Mutating a minibinder against a Maribacter immunity protein

The target is a contact-dependent growth inhibition system immunity protein from Maribacter, possibly a single domain of it: MKKSIGTYQLGEIIIIHPKKGTESVAVLAEPIYQLNIKESPSKIGSIIRRCIEAYIDGDERYDKEKWKKVNDPLVKLTGLKNSNEFFKNVLNPQVVLINGVIHFCPRENHGIKKGFKKTDYPNIELDYSNATDEDLGNALLKALELSSIK

The starting design is a helical minibinder of 71 residues: KLTKETIEKFLDRAEEIAEKDGGVDGFIEKLEESGLDKYVSPDEVYYLFNNSDWEEIRRAIFRILEKAENK

Predicted structure:
Amino acid sequence: MKKSIGTYQLGEIIIIHPKKGTESVAVLAEPIYQLNIKESPSKIGSIIRRCIEAYIDGDERYDKEKWKKVNDPLVKLTGLKNSNEFFKNVLNPQVVLINGVIHFCPRENHGIKKGFKKTDYPNIELDYSNATDEDLGNALLKALELSSIK
Amino acid sequence: KLTKETIEKFLDRAEEIAEKDGGVDGFIEKLEESGLDKYVSPDEVYYLFNNSDWEEIRRAIFRILEKAENK
């Protein structure tokens, strides 16, 4: 009933990936897709749908070492020094499918110490079964536009 | 002593500390002072702050602590 994905913008690059459930929170799952921000909304939307459909249910309890390494694939993909360099520099709207409705939630990046905060902007919501790939892509692009780095 | 009520009270206080000036480090310090770090490692807390908003963090920690209560 609930599926989430990771979505980020780092400069002119959009990154989208599926997630998998753990005991506490959903985490990064592969594959990780990298697109240019100028990519067509239809193509962006097709990747969003692919990632939603690739969501993996699970309840594994991660140990200390797994938590330390969980975002390593993002760091490797981007060539950045470490995960802190990635997360302090991204727009990161929340994207979640709940009971047939996909929500695109803009968020403010307050840095690695304070984390992300939801904005006062309303979520962009679409009926998933009726949404086109173009609808999904445009929703993410709008959520990115409303997100910020503080 | 670990009940749903005490978990919520802890999370309310930890959120206040994290939002003021402490951030993730203040949250971890409160977690350790409360003896709850045996259920929630600092590495998971750093992950949560790097990847999540407070609603997600609160929900994740609540799930962990609630499971510890029921065992």

The site on the target combines nonpolar side chains (Val25, Val27, Trp67, Val70, Phe87), polar ones (Ser24, Asn71, Ser83, Asn84, Gln94) and a basic stretch from Arg107 to Lys118. All structures and binding outcomes here come from computation, and none from measurement. Each candidate mutates the incumbent, the best binder so far, and is compared with it.

What does E56R+A60E do to the starting design? It is predicted to impair binding severely. In helix 4, the binder's Glu56 had a salt bridge to target Arg107 and a hydrogen bond to target Gln94, while its Ala60 rested against target Ser24. The candidate cannot be placed reliably. Setting one arginine opposite another is a plausible cause, though a larger, charged residue at 60 may also interfere.

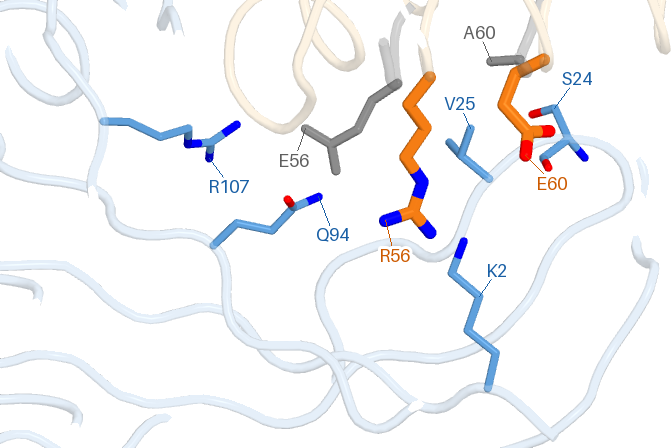
Close-up of E56R+A60E near target Ser24, Gln94 and Arg107, with old side chains gray, new ones orange and target residues blue. These views use one predicted model apiece and draw its polar contacts as dashes; the discussion ignores those that don't recur across predictions.

How does L48N+N50D+E55Q fare? The combination is predicted to be very damaging, and its position on the target is uncertain. Polar asparagine replaces a leucine that touched target Val25, aspartate brings charge beside target Phe87 and Ile112, and neutral glutamine cannot keep the salt bridge to target Lys118. Any of these could contribute.

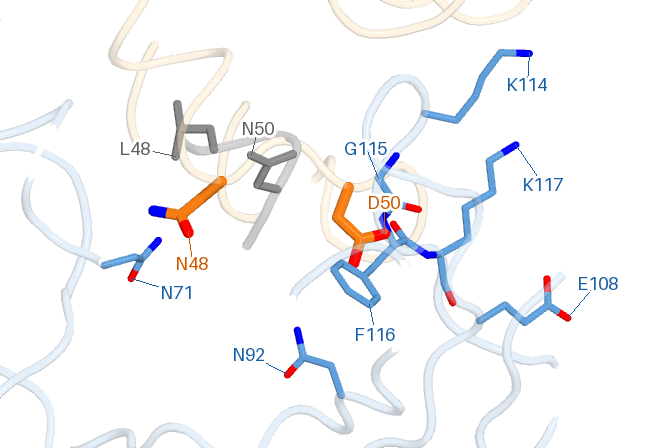
N50D and L48N, overlaid on the incumbent's pose, with target residues including Asn71, Lys114 and Phe116.

What follows from E56I+R59H? Predicted binding is greatly impaired, with no dependable model of the complex. Histidine should ease the repulsion between binder Arg59 and target Lys2, but isoleucine can pair with neither Arg107 nor Gln94 on the target. Losing the binder's Glu56 probably outweighs any relief.

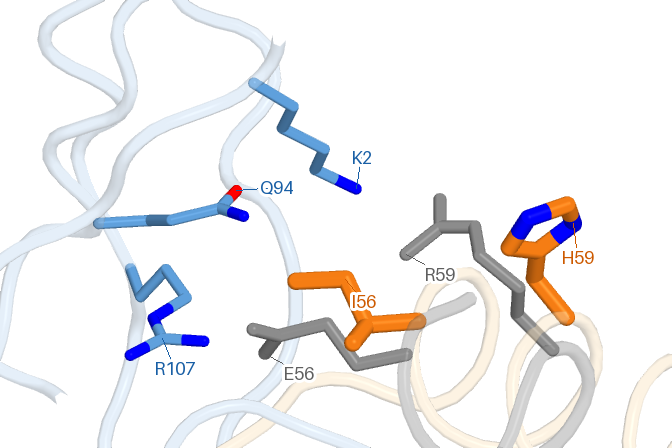
E56I+R59H beside target Lys2, Gln94 and Arg107.

What is the effect of V24L+Y39F? This pair is predicted to be highly damaging. Binder Val24, in helix 2, lay against target Lys113 and shared a backbone hydrogen bond with it; the binder's loop residue Tyr39 had a backbone hydrogen bond involving target Arg61. Both substitutions are conservative, and without a trustworthy structure the size of the loss is unexplained.

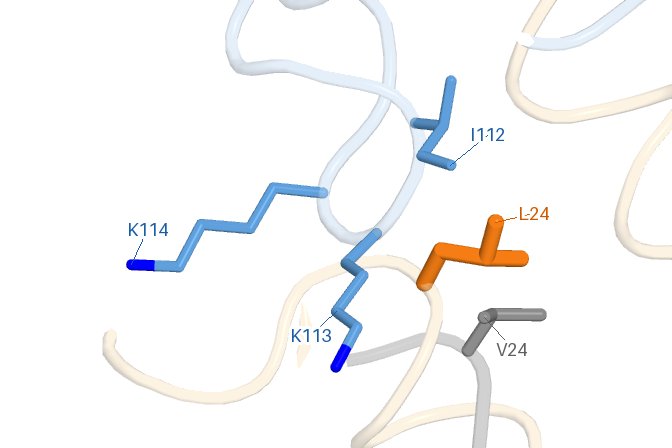
V24L next to target Ile112, Lys113 and Lys114.

Where does D25E+D43W lead? It is predicted to be tolerated, with no real gain, so the incumbent stays. Binder Glu25 only brushes target Lys113, as aspartate did. In helix 3, binder Trp43 meets the same target Lys64 and Lys68 as the much smaller aspartate, suggesting that this position has room and needs no negative charge.

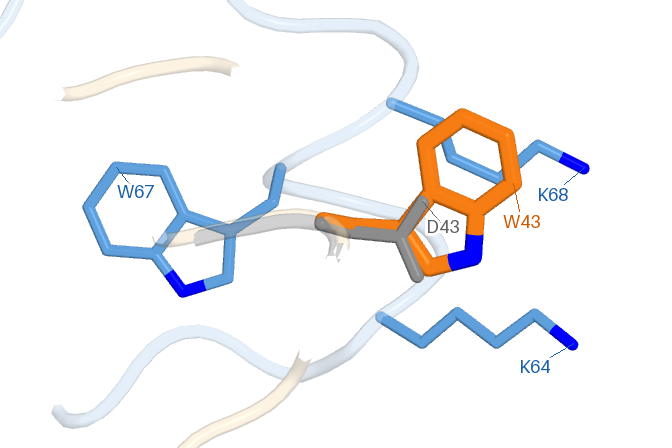
D43W with target Lys64, Trp67 and Lys68.

And D43L+D53L+E55D? These mutations are predicted to impair binding sharply, leaving the binding mode unresolved. Binder Asp53, in the loop before helix 4, formed a salt bridge with target Arg107 and touched target Phe116 and Lys118. Leucine there is the likeliest culprit, since position 43 has already accepted a hydrophobic residue and position 55 stays acidic.

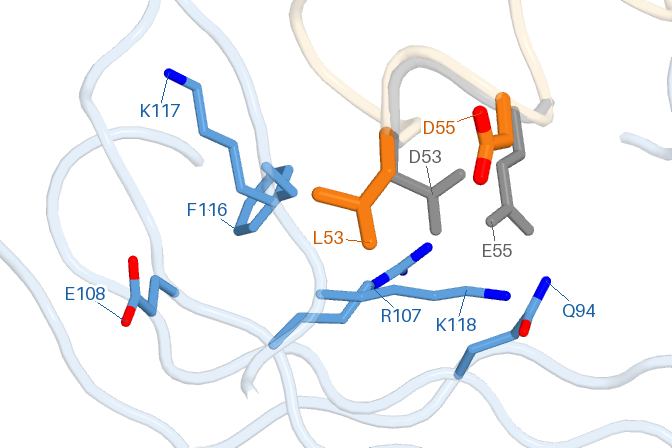
D53L and E55D, overlaid on the incumbent's pose, near target Arg107, Phe116 and Lys118.

What happens with D43S+N50K? The pair is predicted to improve binding and becomes the incumbent. Like the asparagine before it, binder Lys50 hydrogen-bonds to target Asn84 and lies against target Phe87 and Ile112, but it also reaches target Ser83. A long aliphatic chain with a polar tip seems suited to this mixed surface. Binder Ser43 keeps target Lys64 and lets go of Lys68, while binder Tyr47 leaves target Val25. The new hydrogen bond may explain the gain, although neither mutation is tried alone.

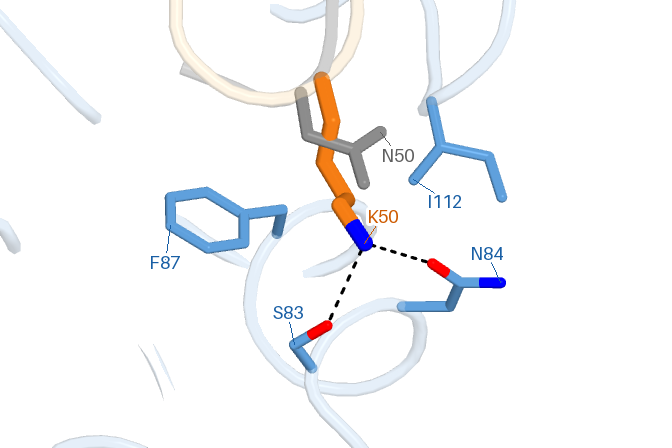
N50K among target Ser83, Asn84, Phe87 and Ile112.

How does K20W+Y39D+S41M compare? It is predicted to be severely damaging, and no reliable complex emerges. Binder Lys20 and Ser41 only grazed target Lys114 and Trp67, respectively, and binder Tyr39 had its backbone hydrogen bond with target Arg61. Added bulk or a lost aromatic ring might disturb the binder's own fold, but the contacts do not settle it.

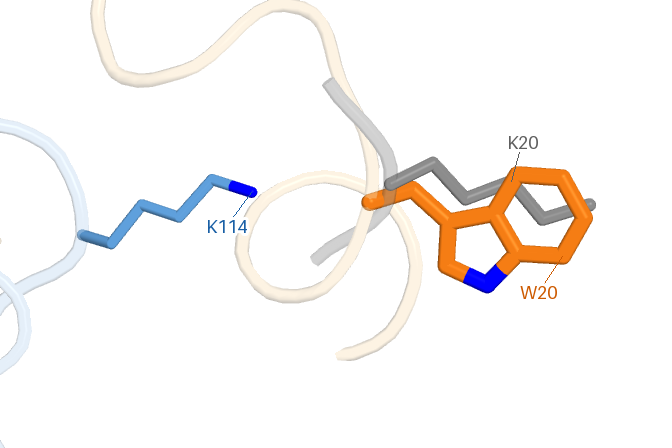
K20W, overlaid on the incumbent's pose, beside target Lys114.

What comes of L48F+I64V? Binding is predicted to be strongly impaired. Binder Phe48 keeps target Val25 and extends to target Ser24, which binder Val64 still touches. Binder Tyr47 regains target Val25, but binder Asn51 loses its hydrogen bond to target Asn71, and binder Lys50 fits less closely against target Asn84. The larger ring may be nudging helix 3 out of position.

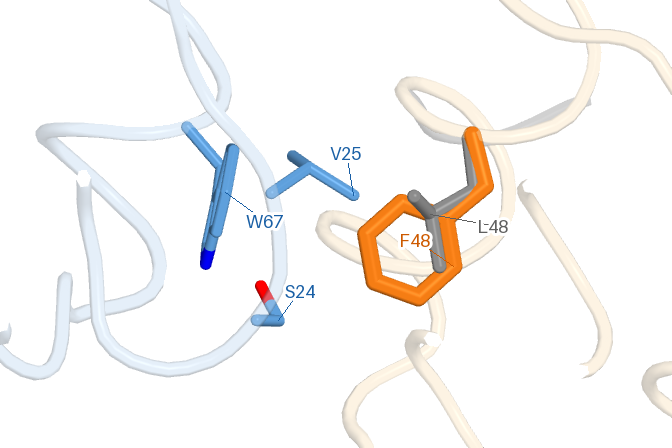
L48F near target Ser24, Val25 and Trp67.

What about R59K+A60I? The pair is predicted to be very damaging. Binder Lys59 stays clear of target Lys2, and Ile60 meets target Val25 instead of Ser24. Binder Tyr47 and Asp53 gain contacts, yet the backbone hydrogen bonds linking binder Ser52 to target Phe116 and binder Tyr39 to target Arg61 disappear. Bulk at 60 may shift the whole interface.

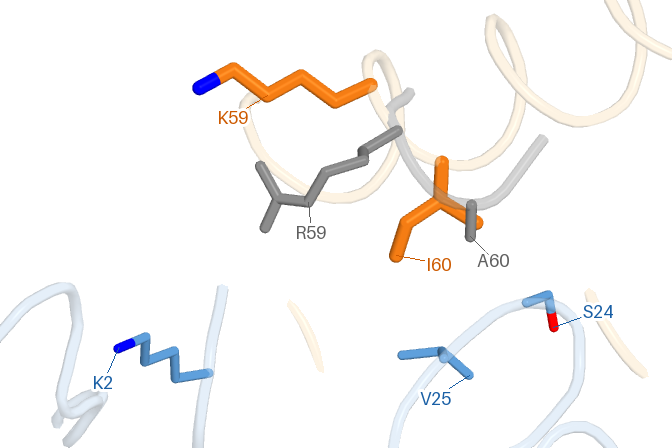
A60I and R59K with target Lys2, Ser24 and Val25.

How does the design respond to E19L+V24I+D25S? A large impairment of binding is predicted. Binder Ile24 preserves valine's contacts with target Lys113. However, Leu19 in helix 1 loses a backbone hydrogen bond involving target Lys114, and Ser25 gives up the salt bridge that the incumbent's Asp25 makes with target Lys113. The weakened polar hold on this target loop probably matters.

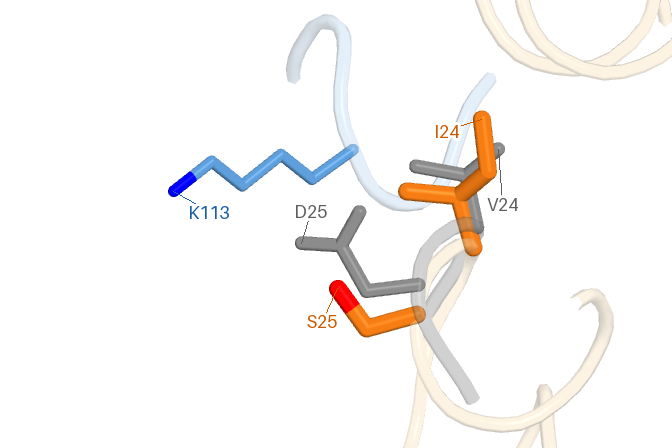
V24I and D25S beside target Lys113.

What does G23L+L48A+A60V bring? It is predicted to be highly damaging, with no credible placement on the target. Alanine shortens the side chain that reached target Val25, valine adds bulk next to target Ser24, and leucine replaces a loop glycine near target Lys113 and Lys114. Poorer fit and a strained loop are both possible.

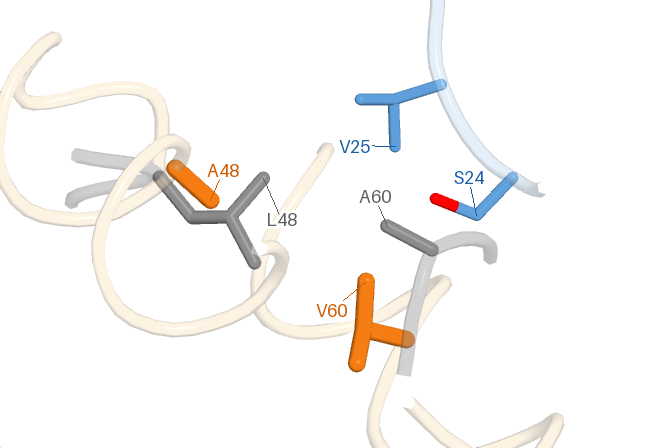
A60V and L48A near target Ser24 and Val25.

What is the result of D21H+E55D+I64V? This candidate is predicted to be advantageous and takes over as the incumbent. Binder position 21 has no lasting target contact before or after. Binder Asp55 retains the salt bridge to target Lys118 with a shorter side chain, and Val64 draws back from target Ser24 while binder Arg63 settles against it. Binder Glu19 loses its hydrogen bond with target Lys114, and binder Lys67 its salt bridge with target Glu23, so the contacts do not clearly explain the gain. They do come with a lesson: E55D and I64V can be accommodated, which points toward their partners in the earlier losses.

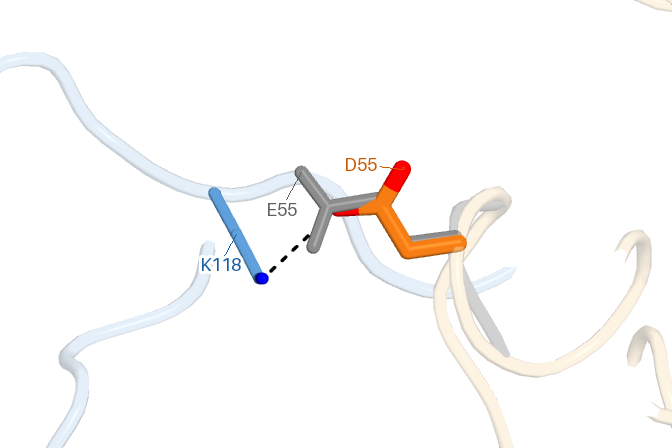
E55D facing target Lys118.

How does V24T+E44R+Y47E turn out? It is predicted to impair binding greatly, and the model of the complex is unreliable. Binder Tyr47 covered target Val27, Trp67 and Val70, a nonpolar patch where glutamate would be costly to bury. Arginine also reverses the charge of binder Glu44, which hydrogen-bonded to target Ser24, and threonine makes binder position 24 more polar, so the blame may be shared.

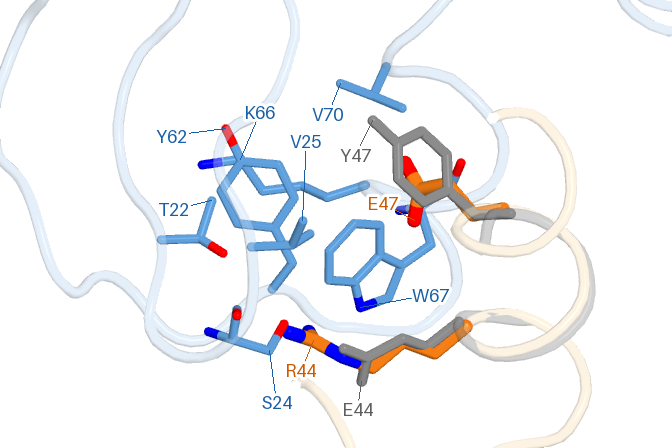
Y47E and E44R, overlaid on the incumbent's pose, near target Ser24, Val25, Trp67 and Val70.

What changes with E19L+G23P+Y39W? The set is predicted to be severely damaging and yields no dependable binding mode. The original residues made only glancing contacts with target Lys117, Lys113, Lys114 and Arg61, which say little about why. Proline may forbid a backbone shape that the binder's Gly23 allows.

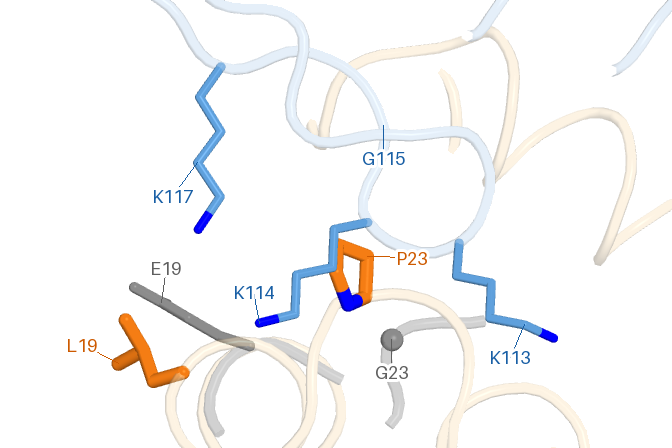
G23P and E19L, overlaid on the incumbent's pose, near target Lys113, Lys114 and Lys117.

And E19T+D25S? Predicted binding is heavily impaired. Binder Thr19 skims target Lys114 rather than Lys117, and binder Tyr47 picks up target Asn71, but Ser25 again forfeits the salt bridge to target Lys113. Since glutamate was tolerated at binder position 25, its charge may be what counts, although D25S always comes with a change at 19.

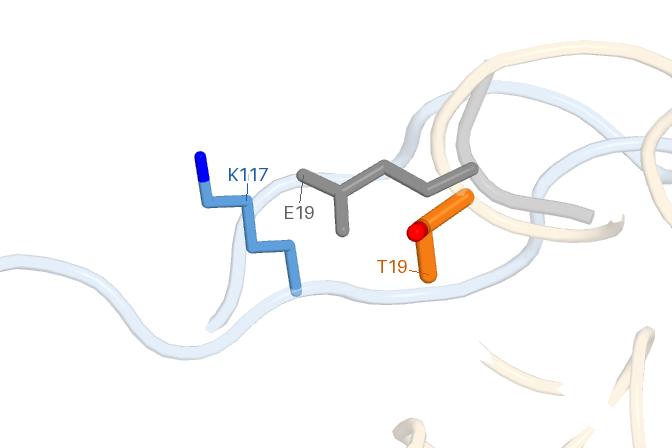
E19T with target Lys117.

What does E32K+E44M+Y47F do? It is predicted to be tolerated, leaving binding about level and the incumbent in place. Binder position 32 remains out of steady contact. Binder Met44 loses the hydrogen bond to target Ser24 but stays against target Trp67, and Phe47 covers the same target Val27, Trp67 and Val70 as tyrosine. Nonpolar contact appears to matter more here than either polar group.

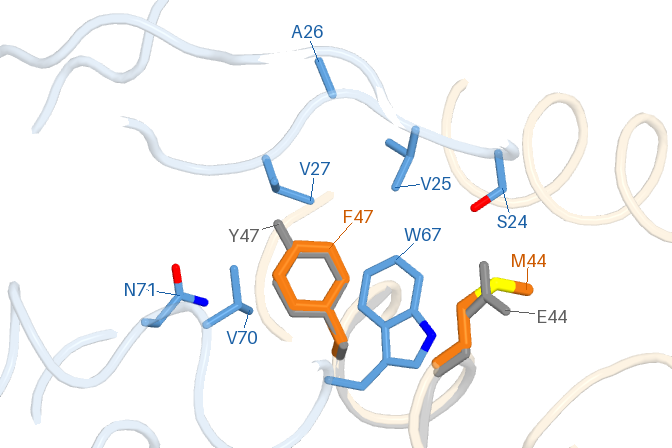
Y47F and E44M with target residues including Ser24, Val27, Trp67 and Val70.

How does G23F+E56Y+V64A perform? It is predicted to be very damaging, with the binder's placement left in doubt. Tyrosine removes the charge that binder Glu56 offered target Arg107, phenylalanine replaces the loop glycine, and alanine trims a residue only lightly touching target Glu23 and Ser24. The first two changes echo earlier losses and are the more probable causes.

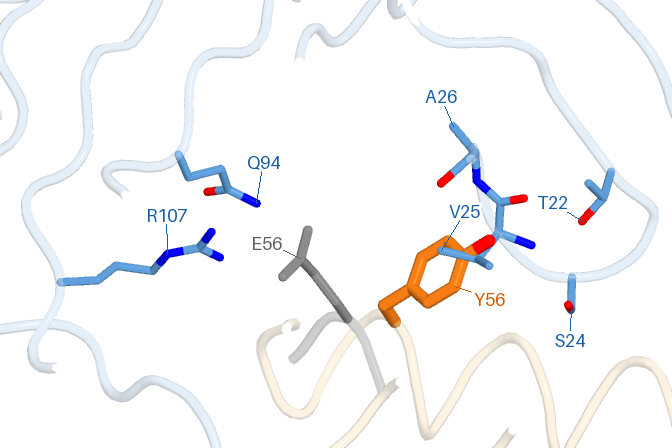
E56Y, overlaid on the incumbent's pose, with target residues including Gln94 and Arg107.

The best design overall carries D21H+D43S+N50K+E55D+I64V. It has a confidently modelled interface and is predicted to bind far better than the start: KLTKETIEKFLDRAEEIAEKHGGVDGFIEKLEESGLDKYVSPSEVYYLFKNSDWDEIRRAIFRVLEKAENK

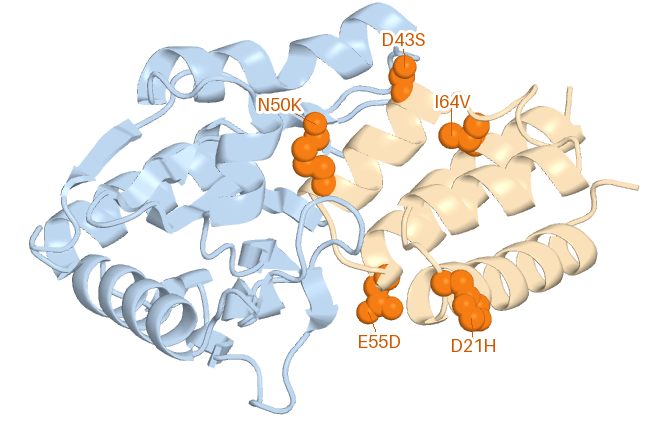
The whole final complex, with the target pale blue, the binder pale orange and side chains that differ from the start as orange spheres.

The predictions favor a binder that meets this target's basic residues with acids: Asp53 and Glu56 for target Arg107, an acid at 55 for target Lys118, and one at 25 for target Lys113. On helix 3 they favor an aromatic ring at 47 over target Val27, Trp67 and Val70, leucine at 48 against target Val25, lysine at 50 reaching across target Phe87 to Ser83 and Asn84, and Asn51 bonded to target Asn71. Backbone hydrogen bonds from binder Val24 to target Lys113 and binder Ser52 to target Phe116 complete the hold. Binder position 43 accepts small or large side chains, and 44 accepts methionine.

The predictions disfavor removing those negative charges, putting charge at 47, resizing Leu48, enlarging Ala60, or replacing Glu19, Gly23 or Tyr39 in the binder. Because every candidate combines mutations, each of these preferences remains an inference.